# Substitutions in a minibinder against a Tremellales BolA protein

A histidine projecting from a helix, beside the exposed edge of a β-strand, marked the site studied on the target, a BolA protein from Tremellales. Every structure and binding effect described here was predicted by computation, and none was measured.

Target sequence: MSSSSSSTASSNTRQATRIPGPVETSIQQKIIENFEPVLLRVYNDSSKHAHHSAMRAQGGGNGETHFAIHLVSPSFKGKTSIARHRMVNALLKDEFDNKGLHALSLRLKTPEEWEKEGGGEMR

Starting binder, 64 residues: QFKFDLSEFDEILAMLELRDGSGYVAFRDELGRIIIFYQRADESITFADEEEFYEKLNEILEQQ

Here is the predicted structure of the unmutated complex.
């Protein structure tokens, strides 16, 4: 283990988009309105998936086809893990149907769960 | 460890226990999309259609 490790690389390989496009903006707005998040990270992973087979049905978004969302919300209290994932997937139906969202990765925690897992270290 | 309450899933397409004792369920939700749910990591991936889902599923199976 290196004690002199450089911090030039991000702590993970993911970064938030600095200027979000329309799909990312829609996702953020809907989640904020419906879940009042303690933490919300939206990652555009579309470039990581450019190496898949041609996705001719994608069409929309111009690089807004794959997102990952890390969401900490008190709204998840008392919900099973699968119920939480269904809540977010239902909220974003229009993005899948009409805005070119092709795949969505989710991590959904309560604030209590997030604090037990290290809090500020979760991404 | 690997534990699913099957009554929570609509149309189950695949289930797999991985060698580390974790597992996943692939299912079609009530809106017609396909979800891979990873119970141990408490994570999911939802796909708009089947093509990318099958590519991901094959990738998972090959990593076993």

The binder's fourth strand paired with the target's edge strand at Leu104 and Leu106, next to that histidine, target His85. Each mutant was made from and compared with the best design so far, called the parent. All substitutions were in the binder.

## Ala48 to Ile

Isoleucine in place of Ala48 was predicted to weaken binding greatly. The loop alanine had rested against target His102 and shared a backbone hydrogen bond with it, whereas the mutant could not be placed reliably. A side chain that branches close to the backbone may have crowded this pairing.

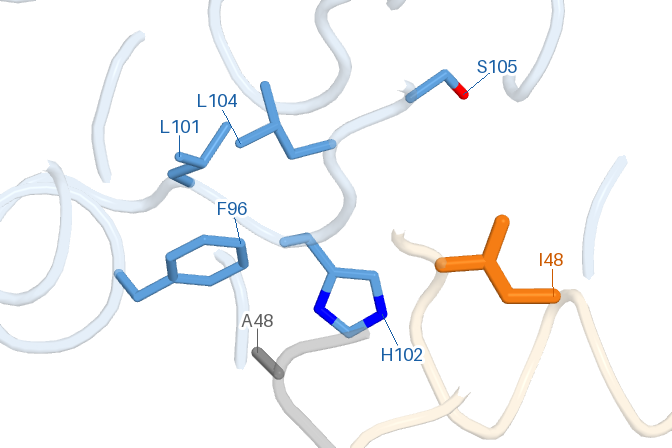
Isoleucine (orange) in place of Ala48 (gray), overlaid on the parent's pose, with target residues including Phe96 and His102 in blue. Dashes in these pictures mark polar contacts in a single prediction; the text follows the consensus of the predictions, so the two can differ.

## Asp42 to Ile, Phe47 to Leu, Asp49 to Leu

With isoleucine in place of Asp42 and leucines in place of Phe47 and Asp49, the mutant was predicted to bind far more weakly. In the fourth strand, Asp42 had made a hydrogen bond to target Ser81 and a salt bridge to Lys109, and Phe47 had covered target Ala103. Loop residue Asp49 had only grazed target His102. No dependable complex emerged, and no single substitution could be blamed.

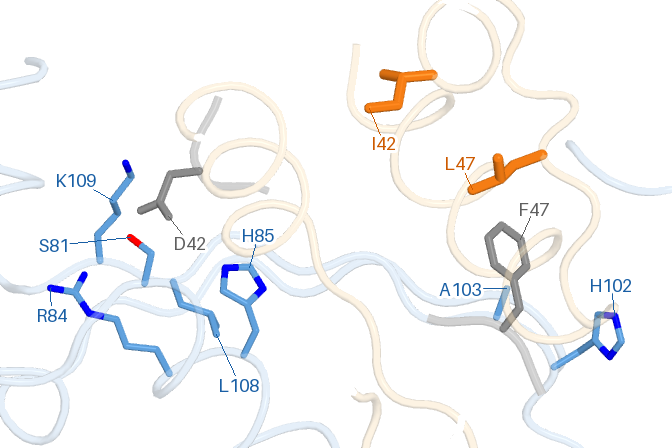
Isoleucine in place of Asp42 and leucine in place of Phe47, overlaid on the parent's pose near target Ser81, Ala103 and Lys109.

## Phe47 to Glu

The predicted effect of glutamate in place of Phe47 was strongly negative. The ring had lain against target Ala103, and the mutant had no well-defined position. A carboxylate was probably a poor partner for that nonpolar methyl group.

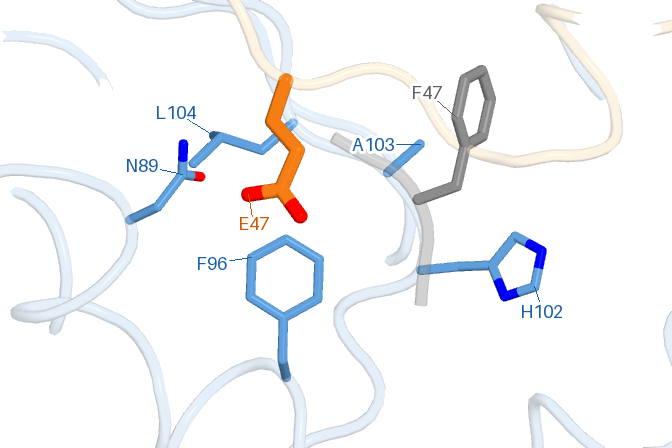
Glutamate in place of Phe47, overlaid on the parent's pose near target His102, Ala103 and Leu104.

## Glu43 to Thr, Ala48 to Lys

Threonine in place of Glu43, together with lysine in place of Ala48, was predicted to strengthen binding, and this mutant became the parent. Strand position 43 lost its salbridge partner's charge attraction but still touched target Arg107. Lys48 kept alanine's contacts with target His102 and also reached target Phe96, lying against it and hydrogen bonding to its backbone. A flexible, unbranched chain may have fitted where isoleucine had not, although neither substitution was tested alone.

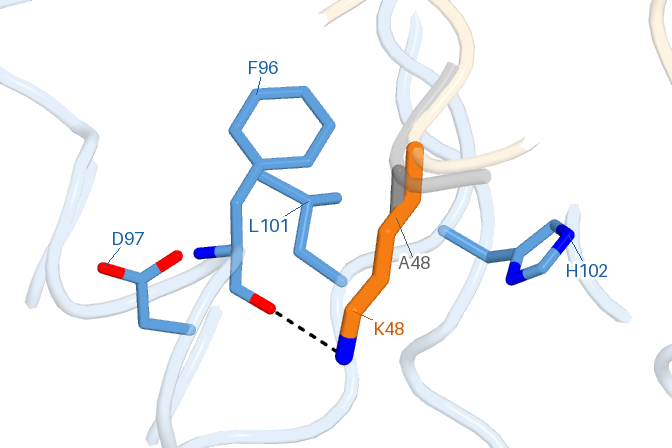
Lysine in place of Ala48, with target Phe96, Asp97, Leu101 and His102.

## Arg33 to Lys, Phe37 to Tyr

Lysine in place of Arg33 and tyrosine in place of Phe37 were together predicted to be harmless, and the parent was retained. In the third strand, Lys33 still met target Phe96 but lacked the salt bridge to Asp97. Tyr37 stayed against target Ser81 and Ile82 while losing His85. The similar side chains apparently preserved enough of the interface.

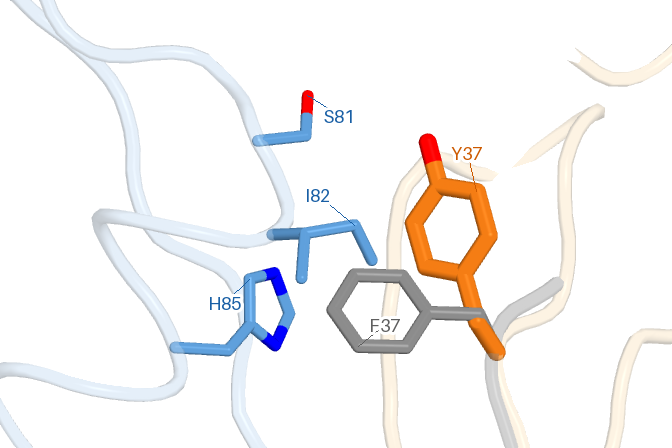
Tyrosine in place of Phe37, with target Ser81, Ile82 and His85.

## Asp42 to Glu, Asp49 to Phe, Ile60 to Val

A mutant carrying glutamate in place of Asp42, phenylalanine in place of Asp49 and valine in place of Ile60 was predicted to bind much more weakly. Asp42 had paired with target Lys109, Asp49 had brushed target His102, and Ile60, in the helix, had made no lasting contact. The mutant's placement was too uncertain to reveal which substitution mattered.

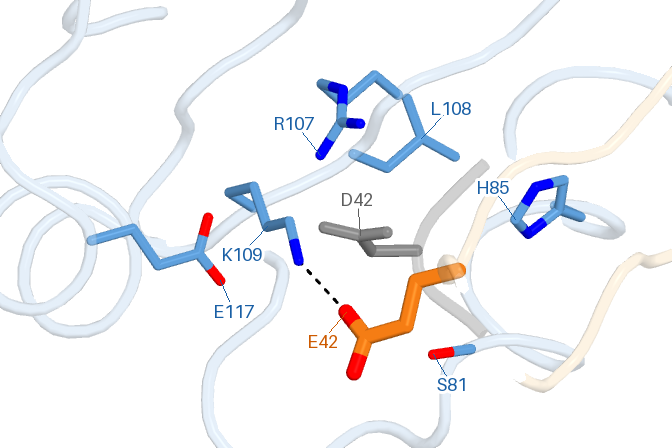
Glutamate in place of Asp42, near target Ser81, His85, Lys109 and Glu117.

## Arg33 to Val

Valine in place of Arg33 was predicted to be harmful. Arginine had stretched along target Phe96 and formed a salt bridge with Asp97. Valine maintained neither contact, presumably because it was short and uncharged.

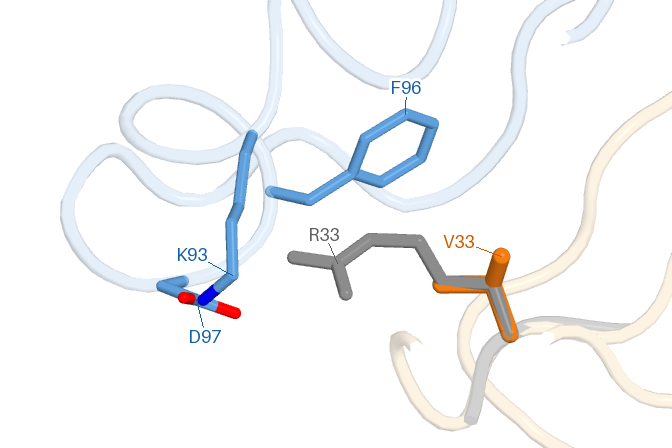
Valine in place of Arg33, with target Lys93, Phe96 and Asp97.

## Ala41 to Glu, Asp49 to Phe

Glutamate in place of Ala41, combined with phenylalanine in place of Asp49, was predicted to weaken binding severely. Of these loop residues, only Asp49 had touched the target, lightly at His102, yet no reliable complex was obtained. Phe49 had now appeared in two such mutants, suggesting that a bulky ring was unsuitable there, though it was never isolated.

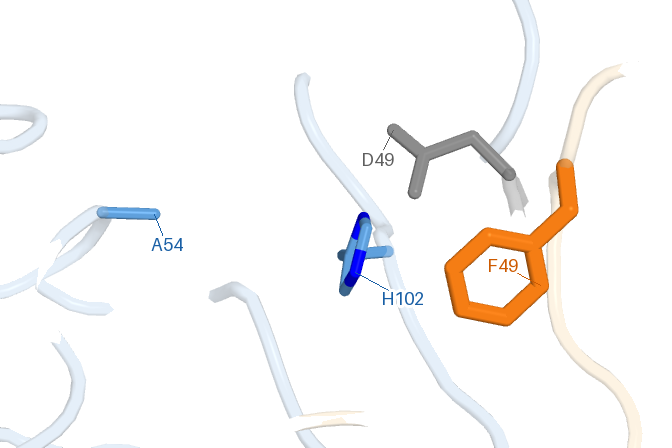
Phenylalanine in place of Asp49, with target Ala54 and His102.

## Phe37 to Ser, Glu55 to Lys, Glu59 to Lys

For serine in place of Phe37 with lysines in place of Glu55 and Glu59, the predicted effect was large and negative. The ring had covered target Ser81, Ile82 and His85, whereas serine only skimmed the first two. In the binder's helix, position 55 lost its hydrogen bond to target His52, and position 59 remained out of steady contact. Both lost nonpolar surface and reversed charge may have contributed.

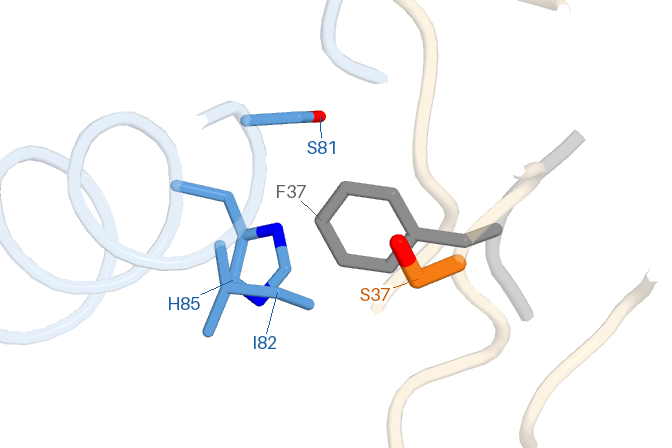
Serine in place of Phe37, with target Ser81, Ile82 and His85.

## Leu31 to Asn

Asparagine in place of Leu31 was predicted to leave binding about the same and was not kept. The loop leucine had touched target Ala90 and Lys93, and asparagine retained only Lys93. Binder Glu8 and Asp42 also stopped resting against target Thr80 and Lys109, respectively, so these lost contacts seemed to contribute little.

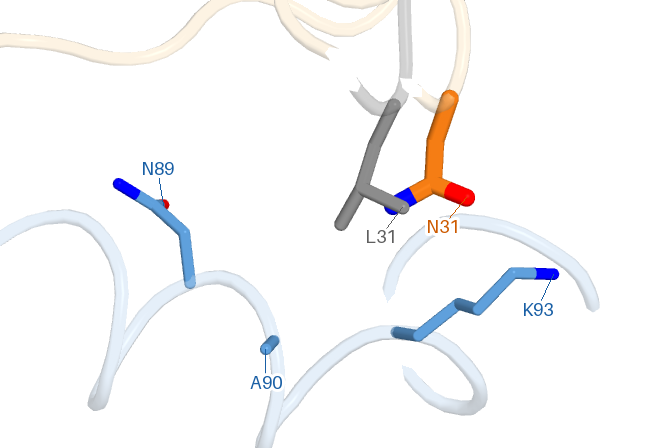
Asparagine in place of Leu31, with target Asn89, Ala90 and Lys93.

## Tyr24 to Phe

The predicted effect of phenylalanine in place of Tyr24 was neutral, leaving the parent unchanged. Neither ring engaged the target steadily from this position in the second strand. A salt bridge between binder Asp10 and target Arg86 disappeared without evident cost.

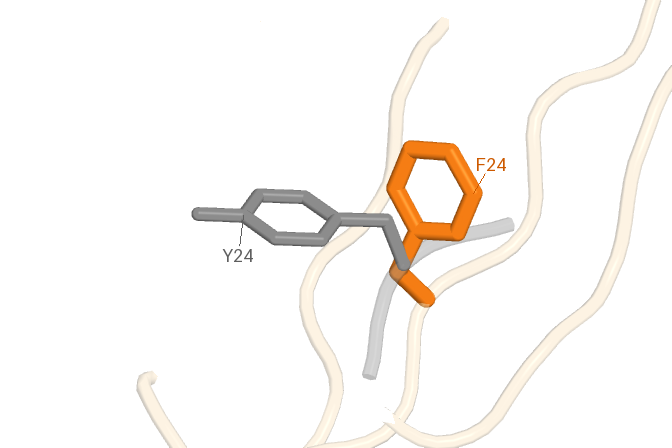
Phenylalanine in place of Tyr24, with no target residue near enough to draw.

## Thr46 to Phe

Phenylalanine in place of Thr46 was predicted to be very harmful. From the pairing strand, threonine had hydrogen bonded to target Asn89, touched Phe96 and joined backbones with Leu104. The mutant had no trustworthy placement, probably because the ring was too large for this enclosed position and lacked the hydroxyl.

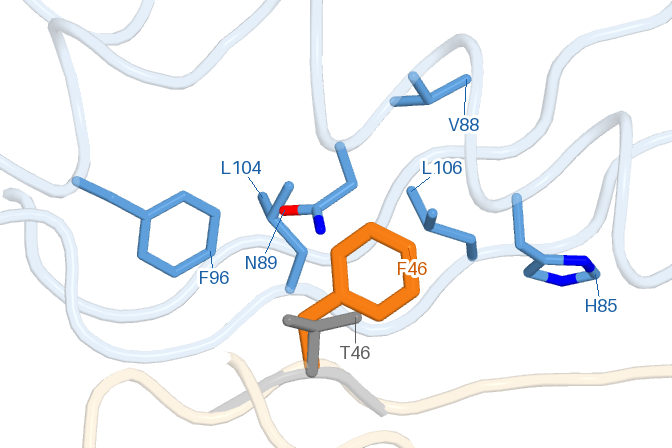
Phenylalanine in place of Thr46, near target Asn89, Phe96 and Leu104.

## Glu8 to Asp, Ser44 to Glu

With aspartate in place of Glu8 and glutamate in place of Ser44, the design was predicted to bind far more weakly. Loop residue Glu8 had contacted target Thr80, Ile82 and Arg86. Ser44 had hydrogen bonded to target His85 and paired backbones with Leu106. The mutant could not be positioned with confidence. A long, charged residue at 44 may have disrupted strand pairing, but the shorter acid at 8 could also have mattered.

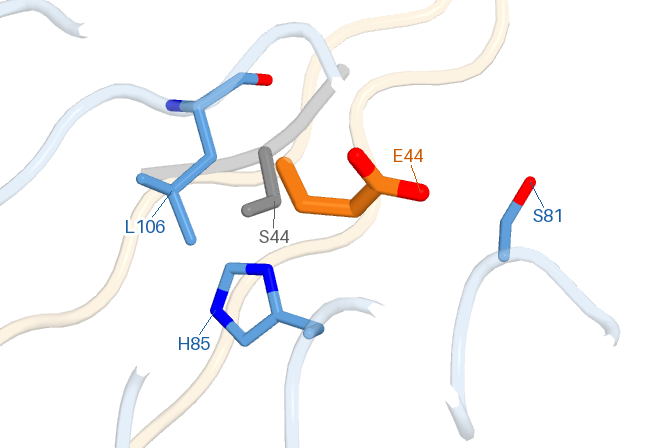
Glutamate in place of Ser44, with target Ser81, His85 and Leu106.

## Gly23 to Ile, Arg40 to Ala, Asp42 to Glu

The mutant with isoleucine in place of Gly23, alanine in place of Arg40 and glutamate in place of Asp42 was predicted to bind much more tightly and became the parent. Asp42 had formed a salt bridge with target Lys109 while lying near the like-charged Glu117. Glu42 instead lay against target Ser81 and hydrogen bonded to it, while its backbone bonded to target His85. Binder Phe4 gained contact with target Ser81, and binder Phe27 left target Ile82.

Strand position 23 and loop position 40 had no steady target contacts before or after, but could have influenced the fold, so the credit belonged to the combination. The result also suggested that glutamate alone had not caused the earlier Glu42 mutant's decline.

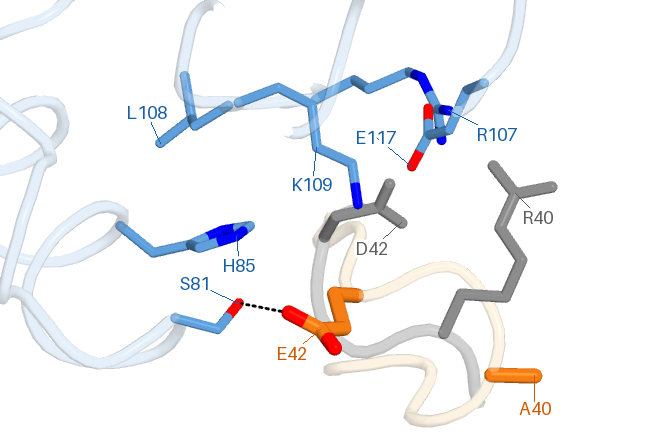
Glutamate in place of Asp42 and alanine in place of Arg40, near target Ser81, His85, Lys109 and Glu117.

## Arg33 to Lys

On its own, lysine in place of Arg33 was predicted to weaken binding. It preserved both the contact with target Phe96 and the salt bridge to Asp97, so local contacts did not explain the result. Elsewhere, binder Phe4 left target Ser81 and binder Phe27 returned to target Ile82. Lysine's earlier neutral outcome had involved Tyr37 and a different parent.

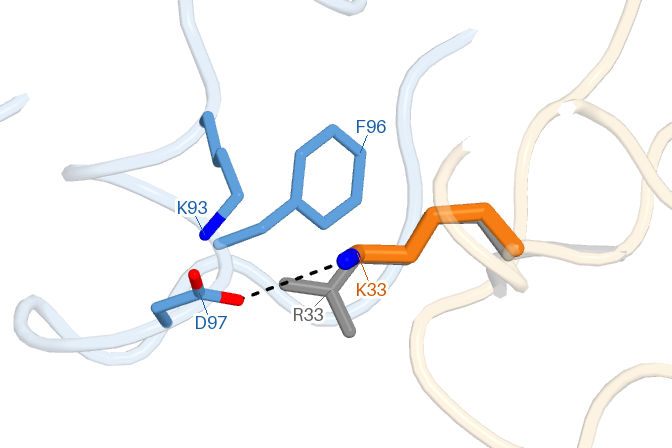
Lysine in place of Arg33, with target Lys93, Phe96 and Asp97.

## Ser44 to Thr, Glu55 to Met

Threonine in place of Ser44 and methionine in place of Glu55 had a negative predicted effect. Thr44 kept the bonds to target His85 and Leu106, and position 55 still only grazed target His52. However, binder Phe37 lost contact with target His85, the Glu42 backbone bond to that histidine broke, and binder Phe4 left target Ser81. Threonine's extra methyl group may have nudged its neighbours.

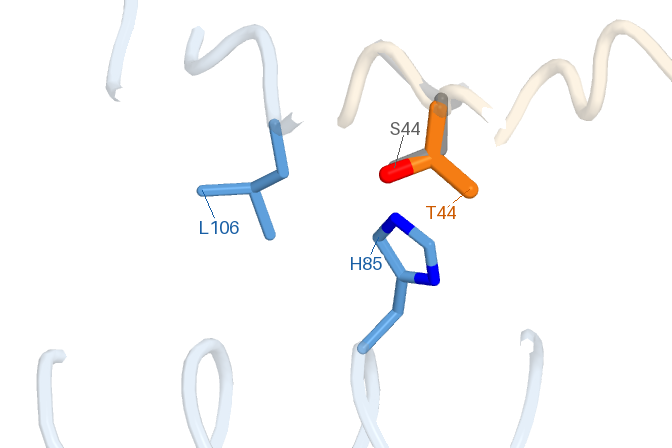
Threonine in place of Ser44, with target His85 and Leu106.

## Phe37 to Ile, Glu51 to Asn

Isoleucine in place of Phe37, paired with asparagine in place of Glu51, was predicted to be highly harmful. Ile37 reached target Ile82 and His85 but no longer Ser81, which binder Ala41 now touched. Binder Glu42 lost its close fit against target Ser81 and its backbone bond to His85. Helix position 51 had no steady contact in either form, making loss of the ring the likelier cause.

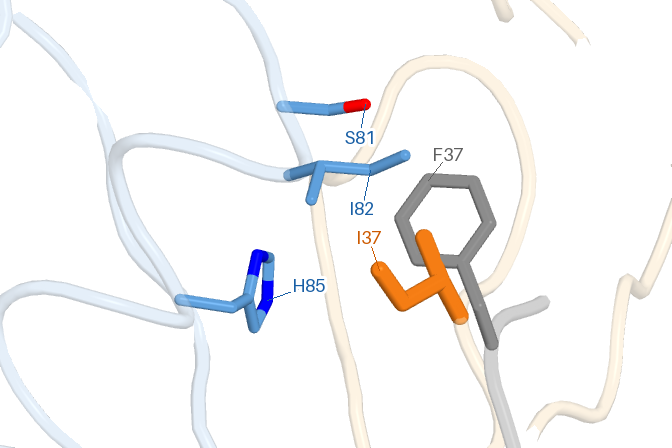
Isoleucine in place of Phe37, with target Ser81, Ile82 and His85.

## Asp29 to Asn

Asparagine in place of Asp29 was predicted to be helpful and was carried forward. In the second strand, aspartate had made no lasting contact, whereas the amide lightly touched target Asn89. Binder Phe47 meanwhile lost contact with target Ala103. These changes did not readily explain the gain, although a neutral group may have been easier to shield from water.

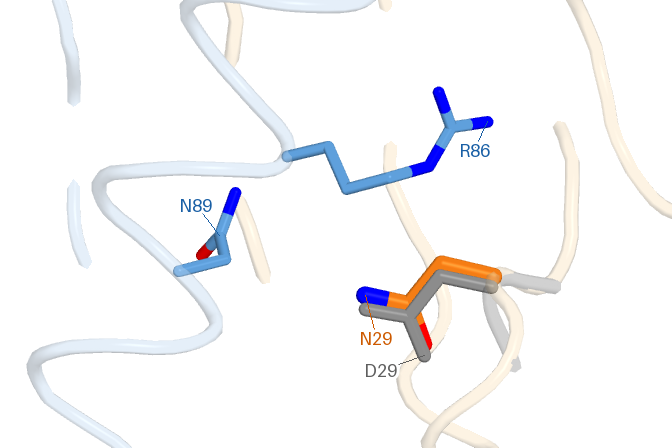
Asparagine in place of Asp29, with target Arg86 and Asn89.

## Glu8 to Leu, Gln39 to His

Leucine in place of Glu8 with histidine in place of Gln39 was predicted to weaken binding sharply. Leu8 kept contact with target Ile82 and a backbone bond to Arg86, but lost Thr80, to which glutamate had hydrogen bonded. Target Ser81 also lost its contact with binder Phe4 and its hydrogen bond to binder Glu42. The missing carboxylate was a plausible cause, although loop position 39, never in steady contact, could have acted indirectly.

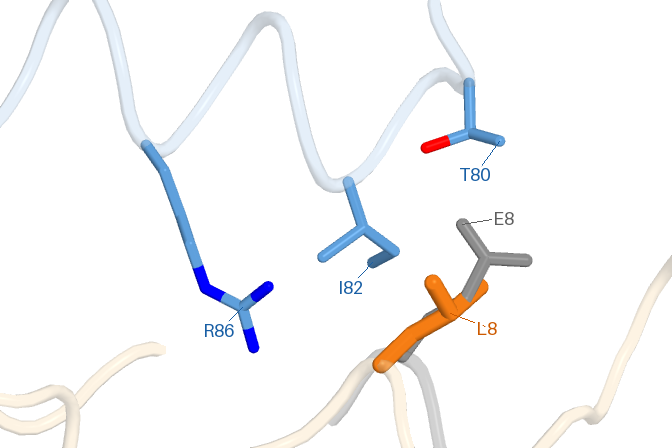
Leucine in place of Glu8, with target Thr80, Ile82 and Arg86.

## The final design and the target's preferences

The best design was the Asn29 mutant, which also carried Ile23, Ala40, Glu42, Thr43 and Lys48. It was predicted to bind far more tightly than the starting binder, and its interface was modelled with confidence.

Final sequence: QFKFDLSEFDEILAMLELRDGSIYVAFRNELGRIIIFYQAAETSITFKDEEEFYEKLNEILEQQ

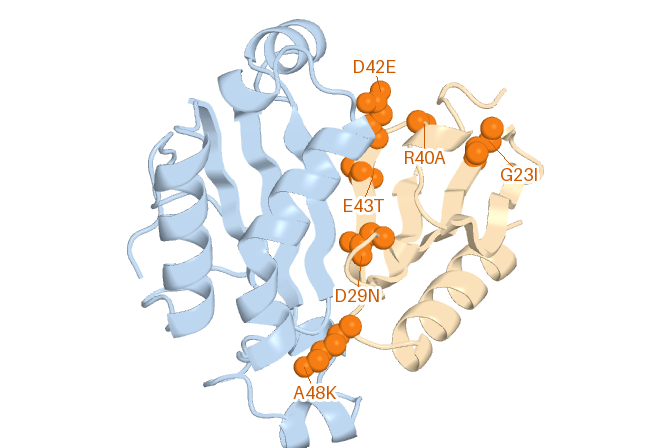
The final complex, with the target pale blue, the binder pale orange and side chains that differ from the start as orange spheres.

The predictions favored a binder strand paired with target Leu104 and Leu106, with small hydroxyl side chains, Ser44 and Thr46, facing target His85 and Asn89. Around target Thr80, Ser81 and Ile82, they favored an aromatic ring at binder position 37 and hydrogen-bonding glutamates at 8 and 42. Near target Phe96 and Asp97, they favored long, positively charged residues, Arg33 and Lys48, and at binder position 29 they preferred an amide to an acid. Binder positions 24 and 31 tolerated the substitutions tried.

The predictions disfavored a large ring at binder position 46, an acid at 47, isoleucine at 48 and a short side chain at 33. On the less direct evidence of combined substitutions, they also disfavored enlarging Ser44, removing the ring at 37, replacing Glu8 and putting a large nonpolar residue at 49.